Sequence changes in a minibinder designed against ribosomal protein uL5

The target was large ribosomal subunit protein uL5.

Target sequence: MSSESESGGDFHEMREPRIEKVVVHMGIGHGGRDLANAEDILGEITGQMPVRTKAKRTVGEFDIREGDPIGAKVTLRDEMAEEFLQTALPLAELATSQFDDTGNFSFGVEEHTEFPSQEYDPSIGIYGLDVTVNLVRPGYRVAKRDKASRSIPTKHRLNPADAVAFIESTYDVEVSE

Starting binder sequence: DEERREEAEYYRMLYWIFRRKGLSDDEIFKLLLRLVKEDLPDDPELQEYIRKDLEDFIRRRRR

Every structure was predicted and every binding outcome inferred from those predictions; nothing was measured.

(1) With R20H, R34K and L35E in place, the binder appeared to underperform the starting design in the prediction. In its first helix, Arg20 had formed a salt bridge with target Asp34 and a hydrogen bond to the backbone of target Ile28, whereas His20 only rested against target Tyr127. In the second helix, Lys34 lost the bridge to target Glu61, and Glu35 merely grazed target Val59. Any of these losses could have contributed.

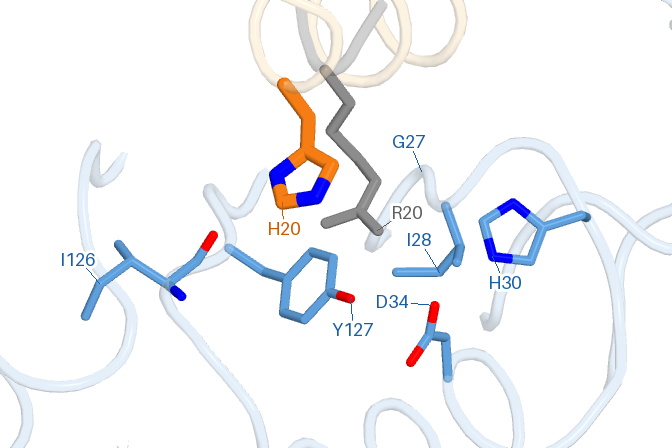
R20H near target Ile28, Asp34 and Tyr127, with the old side chain gray, the new one orange and target residues blue. The close-ups each come from a single predicted structure, whose polar contacts are dashed; the text goes by what most predictions agree on, which may be fewer bonds.

(2) The R20E variant was predicted to lose affinity. Glu20 found no lasting partner on the target. The swap replaced a positive charge with a negative one near target Asp34, so the lost salt bridge, perhaps compounded by repulsion, was a likely cause.

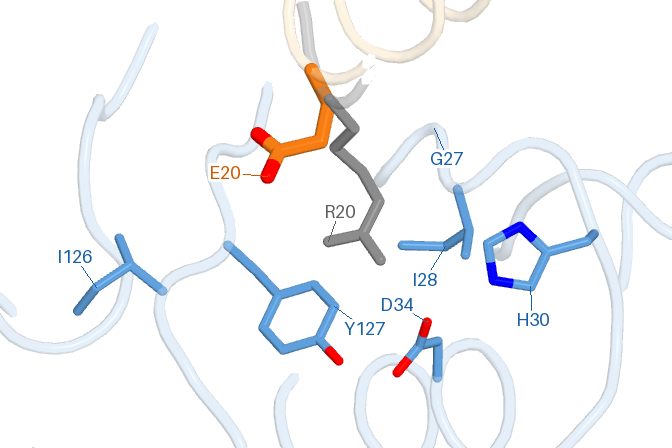
R20E near target Ile28, Asp34 and Tyr127.

(3) After Y10F, the modelled complex stayed about as stable as before. Binder Tyr10, in the first helix, had hydrogen-bonded to the backbone of target Lys56. Phe10 could not, but its ring lay along target Ala55, Lys56 and Arg57, suggesting that the hydroxyl was dispensable.

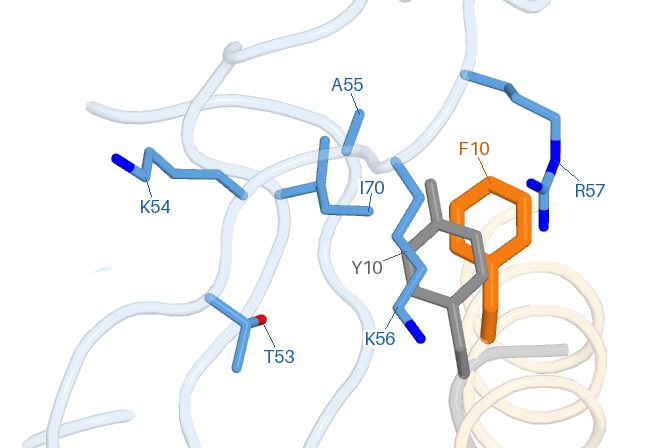
Y10F beside target Ala55, Lys56 and Arg57.

(4) When E9I, K30E and D39N were introduced, predicted binding held steady. Binder Ile9 added target His25 to the Val23 and Thr132 contacts of Glu9, while position 30 remained unengaged. Binder Asn39 still touched target Arg57 but lacked the charge for a salt bridge. Gains and losses may have cancelled, and the starting design remained the running best.

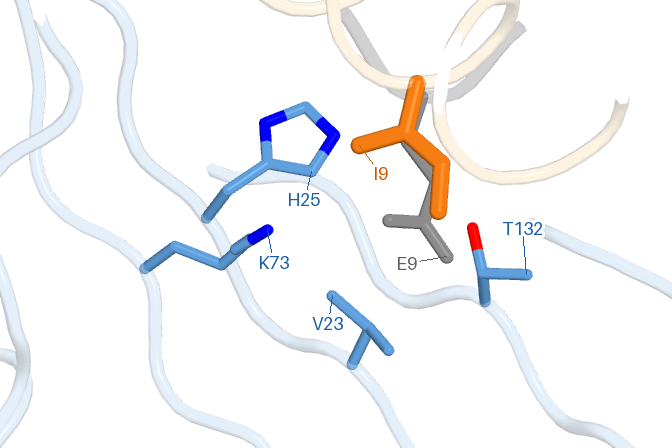
E9I beside target Val23, His25 and Thr132.

(5) With R60Y in place, the binder was predicted to outbind the running best. Arg60, in the third helix, had touched target Gln98; Tyr60 reached Ala95 as well, and binder Phe57 gained contact with target Phe107. A flat aromatic ring probably covered this patch better than a flexible, charged chain. The swap was carried forward.

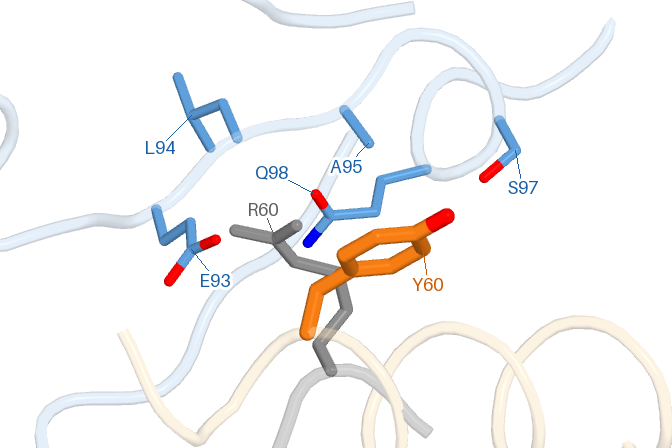
R60Y beside target Ala95 and Gln98.

(6) The variant combining I17V, D56N and F57L gained predicted affinity. Binder Asp56 had simply leaned on target Ser97, whereas Asn56, whose amide can donate hydrogen bonds, bonded to its side chain and backbone and also touched Gln98. The smaller Val17 and Leu57 gave up contact with target Ile70 and Phe107, respectively. The new bonds offered a plausible explanation, but no swap was isolated. All three were carried forward.

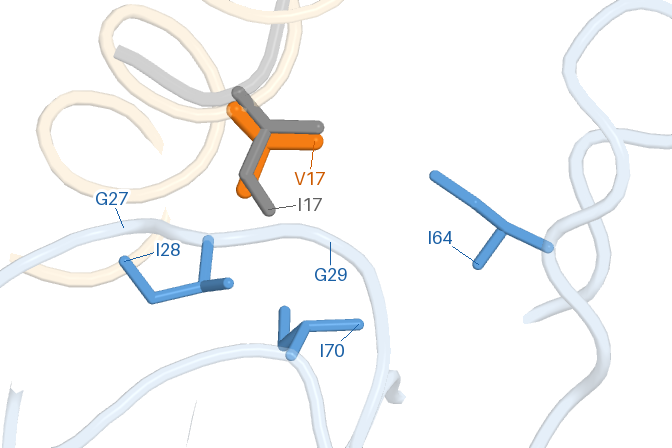
I17V beside target Gly27, Ile28, Gly29 and Ile70.

(7) Owing to Y60R, the modelled complex weakened. The restored binder arginine reached target Phe107 and hydrogen-bonded to the backbone of Ser106, but left Glu93 and Ala95, which the tyrosine had covered. This reversal supported a preference for the ring.

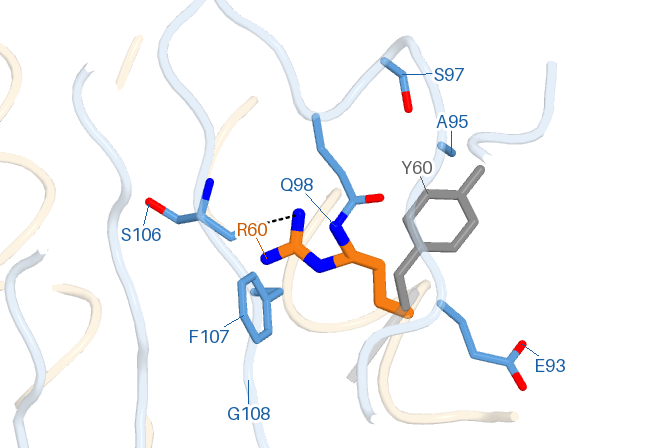
Y60R among target Glu93, Ala95, Gln98, Ser106 and Phe107.

(8) When Y10L, W16H and R19Y were introduced into the running best, predicted binding declined sharply. Binder Trp16 had spread across target Gly108, Glu110, Gly128 and Leu129, all of which the smaller His16 left, retaining only Gly27 and Asp130. Leu10 lost the hydrogen bond to target Lys56, and Tyr19 the salt bridge to target Glu110. Glycine-rich surfaces can accommodate broad rings, making the tryptophan a plausible but unproven source of the drop.

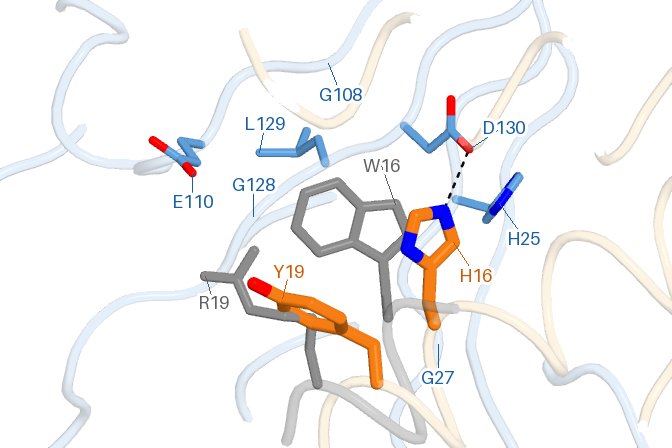
W16H and R19Y near target Gly27, Gly108, Glu110, Gly128 and Asp130.

(9) With Y49R in place, the binder appeared to match the running best in predicted affinity. In the third helix, a hydrogen bond from Tyr49 to target Asp100 gave way to a salt bridge from Arg49. Either polar partner seemed to suit this carboxylate, and the tyrosine was retained.

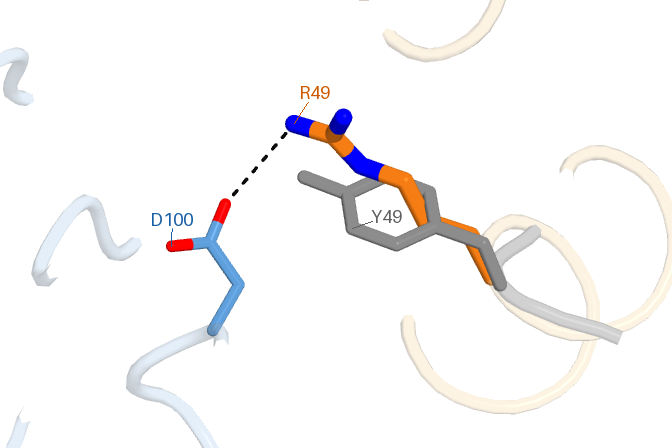
Y49R beside target Asp100.

(10) The L23A variant kept its predicted affinity. Ala23, in the loop after the binder's first helix, still touched target Phe62. Binder Phe18, Lys21 and Leu31 also surrounded that ring in the running best, which may have made the leucine's bulk unnecessary.

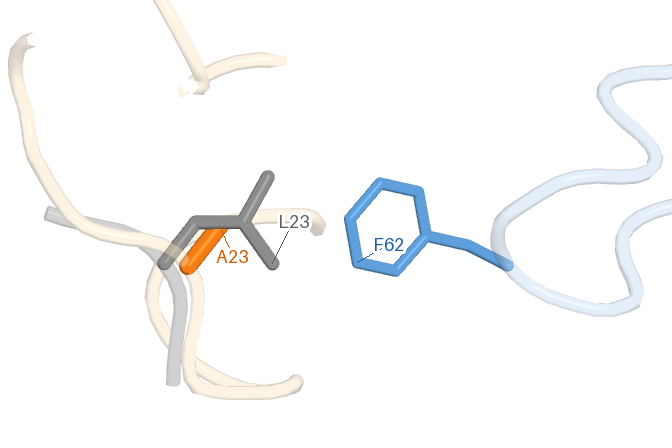
L23A beside target Phe62.

(11) Owing to E6D, M13I and L57Y together, the modelled complex weakened greatly. Binder Met13 had lain across target His25, Met26, Thr53, Ile70 and Gly71; the shorter, branched Ile13 kept only His25 and Thr53 and lost a backbone hydrogen bond to His25. Asp6 preserved the salt bridge to target Lys21, and Tyr57 gained a hydrogen bond to target Asp130. Poorer fit at position 13 was a reasonable suspect, although crowding by Tyr57 could not be excluded.

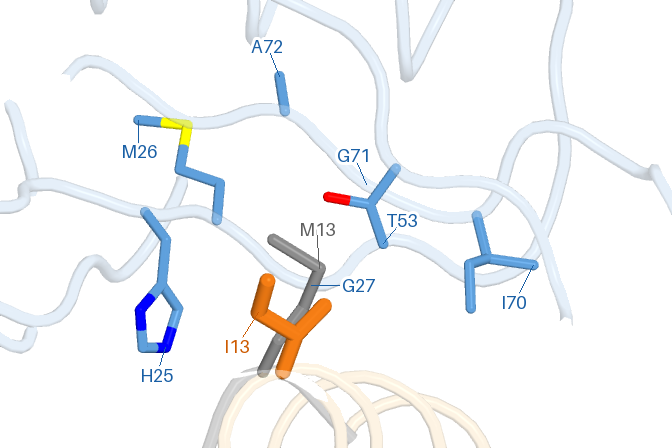
M13I among target His25, Met26, Thr53, Ile70 and Gly71.

(12) When R19M was introduced, predicted binding held steady, although Met19 lost the salt bridge to target Glu110 and found no replacement. That bridge apparently contributed little, perhaps because binder Arg61 also paired with Glu110. Its loss therefore seemed unlikely to explain variant 8.

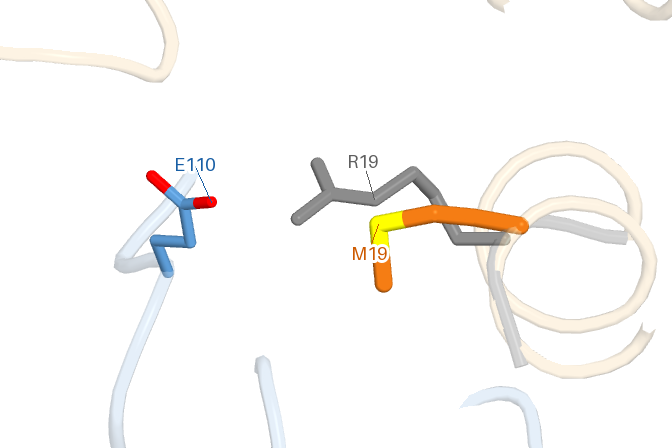
R19M near target Glu110.

(13) With E7D, L23V and K52R in place, the binder was predicted to match the running best. The shorter Asp7 no longer bridged to target Lys56, and Val23 stayed against target Phe62. Where binder Lys52 had only brushed target Ser97, Arg52 hydrogen-bonded to the backbones of Ser97 and Phe99. These changes may have offset one another, and none was adopted.

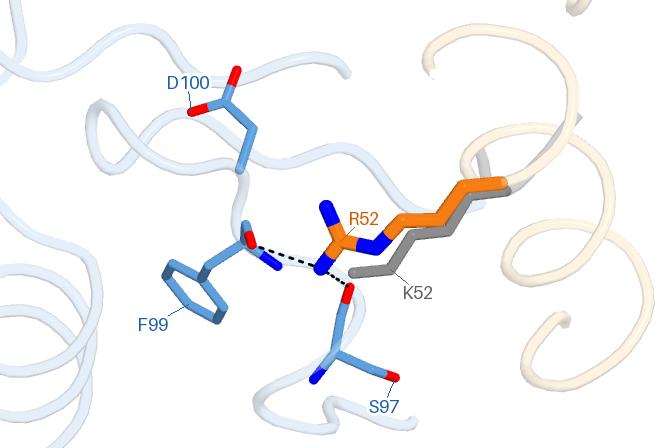
K52R near target Ser97, Phe99 and Asp100.

(14) The variant carrying V17I, R20H and Y60R lost predicted affinity. Binder Ile17 regained target Ile70, but His20 lost target Asp34 and Ile28, and Arg60 lost target Glu93. Y60R had already been unfavorable alone, and removing the Arg20 salt bridge may have added to the cost.

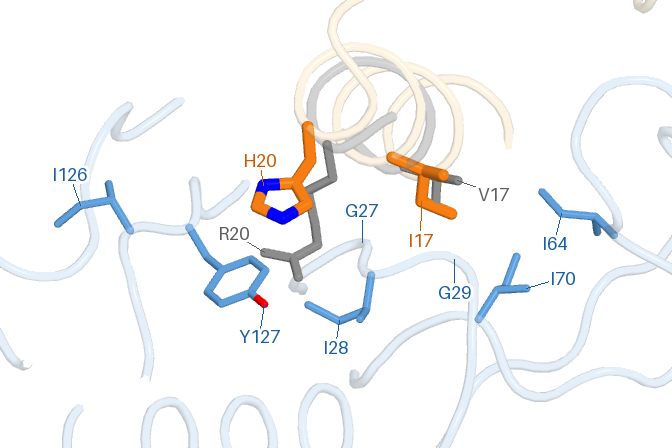
V17I and R20H near target Gly27, Ile28, Ile70 and Tyr127.

(15) After V17I alone, the modelled complex was about as stable as before. Like the valine, binder Ile17 lay along target Gly27, Ile28 and Gly29, and its extra reach to Ile70 brought no evident benefit. The gain in variant 6 thus probably came from position 56, position 57 or both.

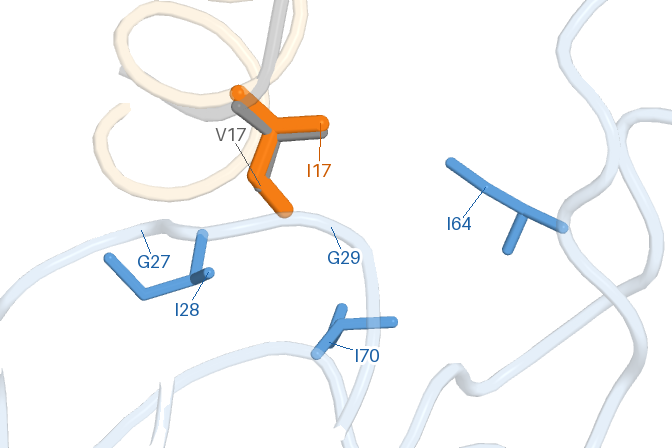
V17I beside target Gly27, Ile28, Gly29 and Ile70.

(16) When E2S was introduced, predicted binding was essentially unchanged. Glu2, near the binder's amino terminus, had bridged to target Lys21 while sitting close to the like-charged Glu20. Ser2 made only glancing contacts, so an attraction and a repulsion may have been removed together.

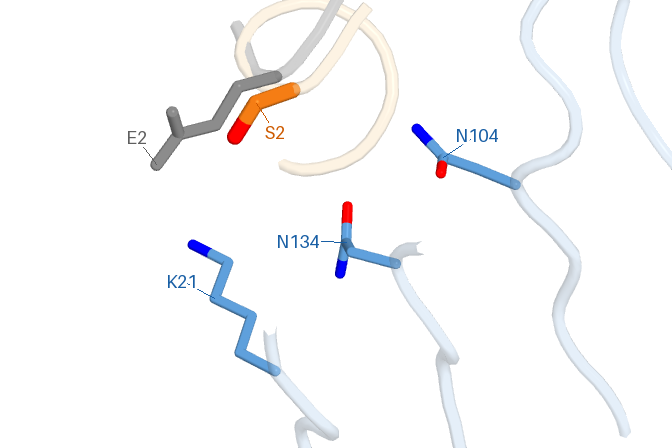
E2S near target Lys21, Asn104 and Asn134.

(17) With R12Q in place, the binder was predicted to underperform the running best. Arg12, in the first helix, had formed a salt bridge with target Asp130. Neutral Gln12 instead hydrogen-bonded to target His25, Ser106 and Thr132, which apparently did not make up for the charge pair.

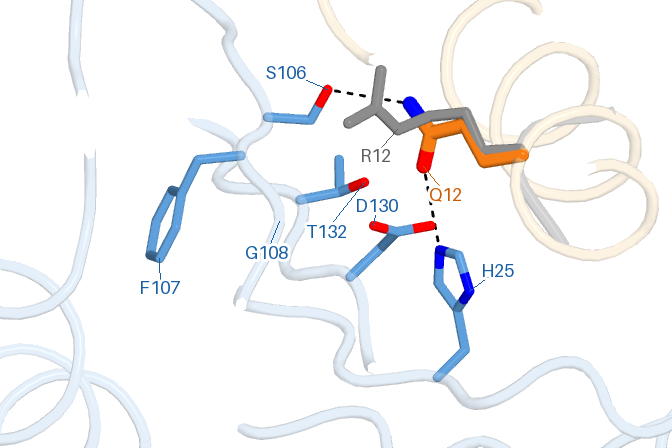
R12Q among target His25, Ser106, Asp130 and Thr132.

(18) The variant with E7Q, R12H and R20F lost predicted affinity. Binder Gln7 released target Lys56, His12 reduced the salt bridge with target Asp130 to a hydrogen bond, and Phe20 touched target Ile28, His30, Asp34 and Tyr127 without any charge pairing. The result fitted earlier losses at positions 12 and 20, although the contributions could not be separated.

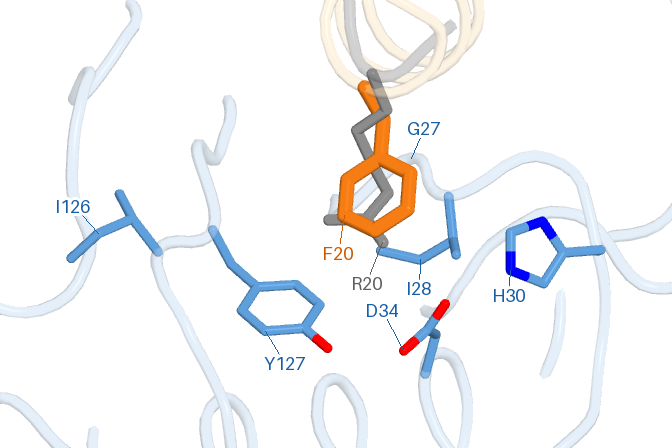
R20F among target Ile28, His30, Asp34 and Tyr127.

(19) Owing to R4M, the modelled complex weakened. Binder Arg4 had paired with target Asp101, whereas Met4 had no lasting contact. Nearby, binder Arg5 and Glu6 also lost their bonds to target Ser106 and Lys21. The arginine may have helped seat this end of the helix, although its bridge had also disappeared in variant 9 without a penalty.

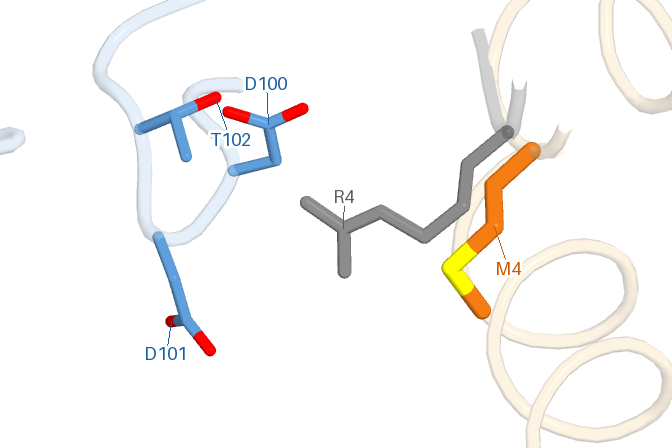
R4M near target Asp100, Asp101 and Thr102.

The best design overall was variant 6, which carried I17V, D56N, F57L and R60Y. It was predicted to bind far better than the starting design, with a confidently modelled interface.

Final binder sequence: DEERREEAEYYRMLYWVFRRKGLSDDEIFKLLLRLVKEDLPDDPELQEYIRKDLENLIRYRRR

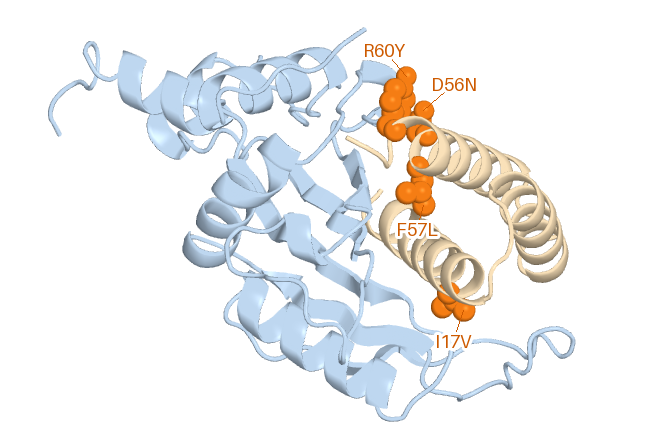
The final complex, with the target pale blue, the binder pale orange and side chains that differ from the start as orange spheres.

The predictions favored arginines at binder positions 4, 12 and 20, facing target Asp101, Asp130 and Asp34, and tyrosine at position 60, over target Glu93, Ala95 and Gln98. On the weaker evidence of combined swaps, they also favored a long, unbranched Met13 beside target His25, a broad Trp16 over target Gly108 and Gly128, and an Asn56 hydrogen-bonded to target Ser97. Binder positions 2, 10, 17, 19, 23 and 49 tolerated the single swaps tried. The changes to avoid were removing the positive charge at positions 4, 12 or 20, returning position 60 to arginine and, probably, putting histidine at 16 or isoleucine at 13.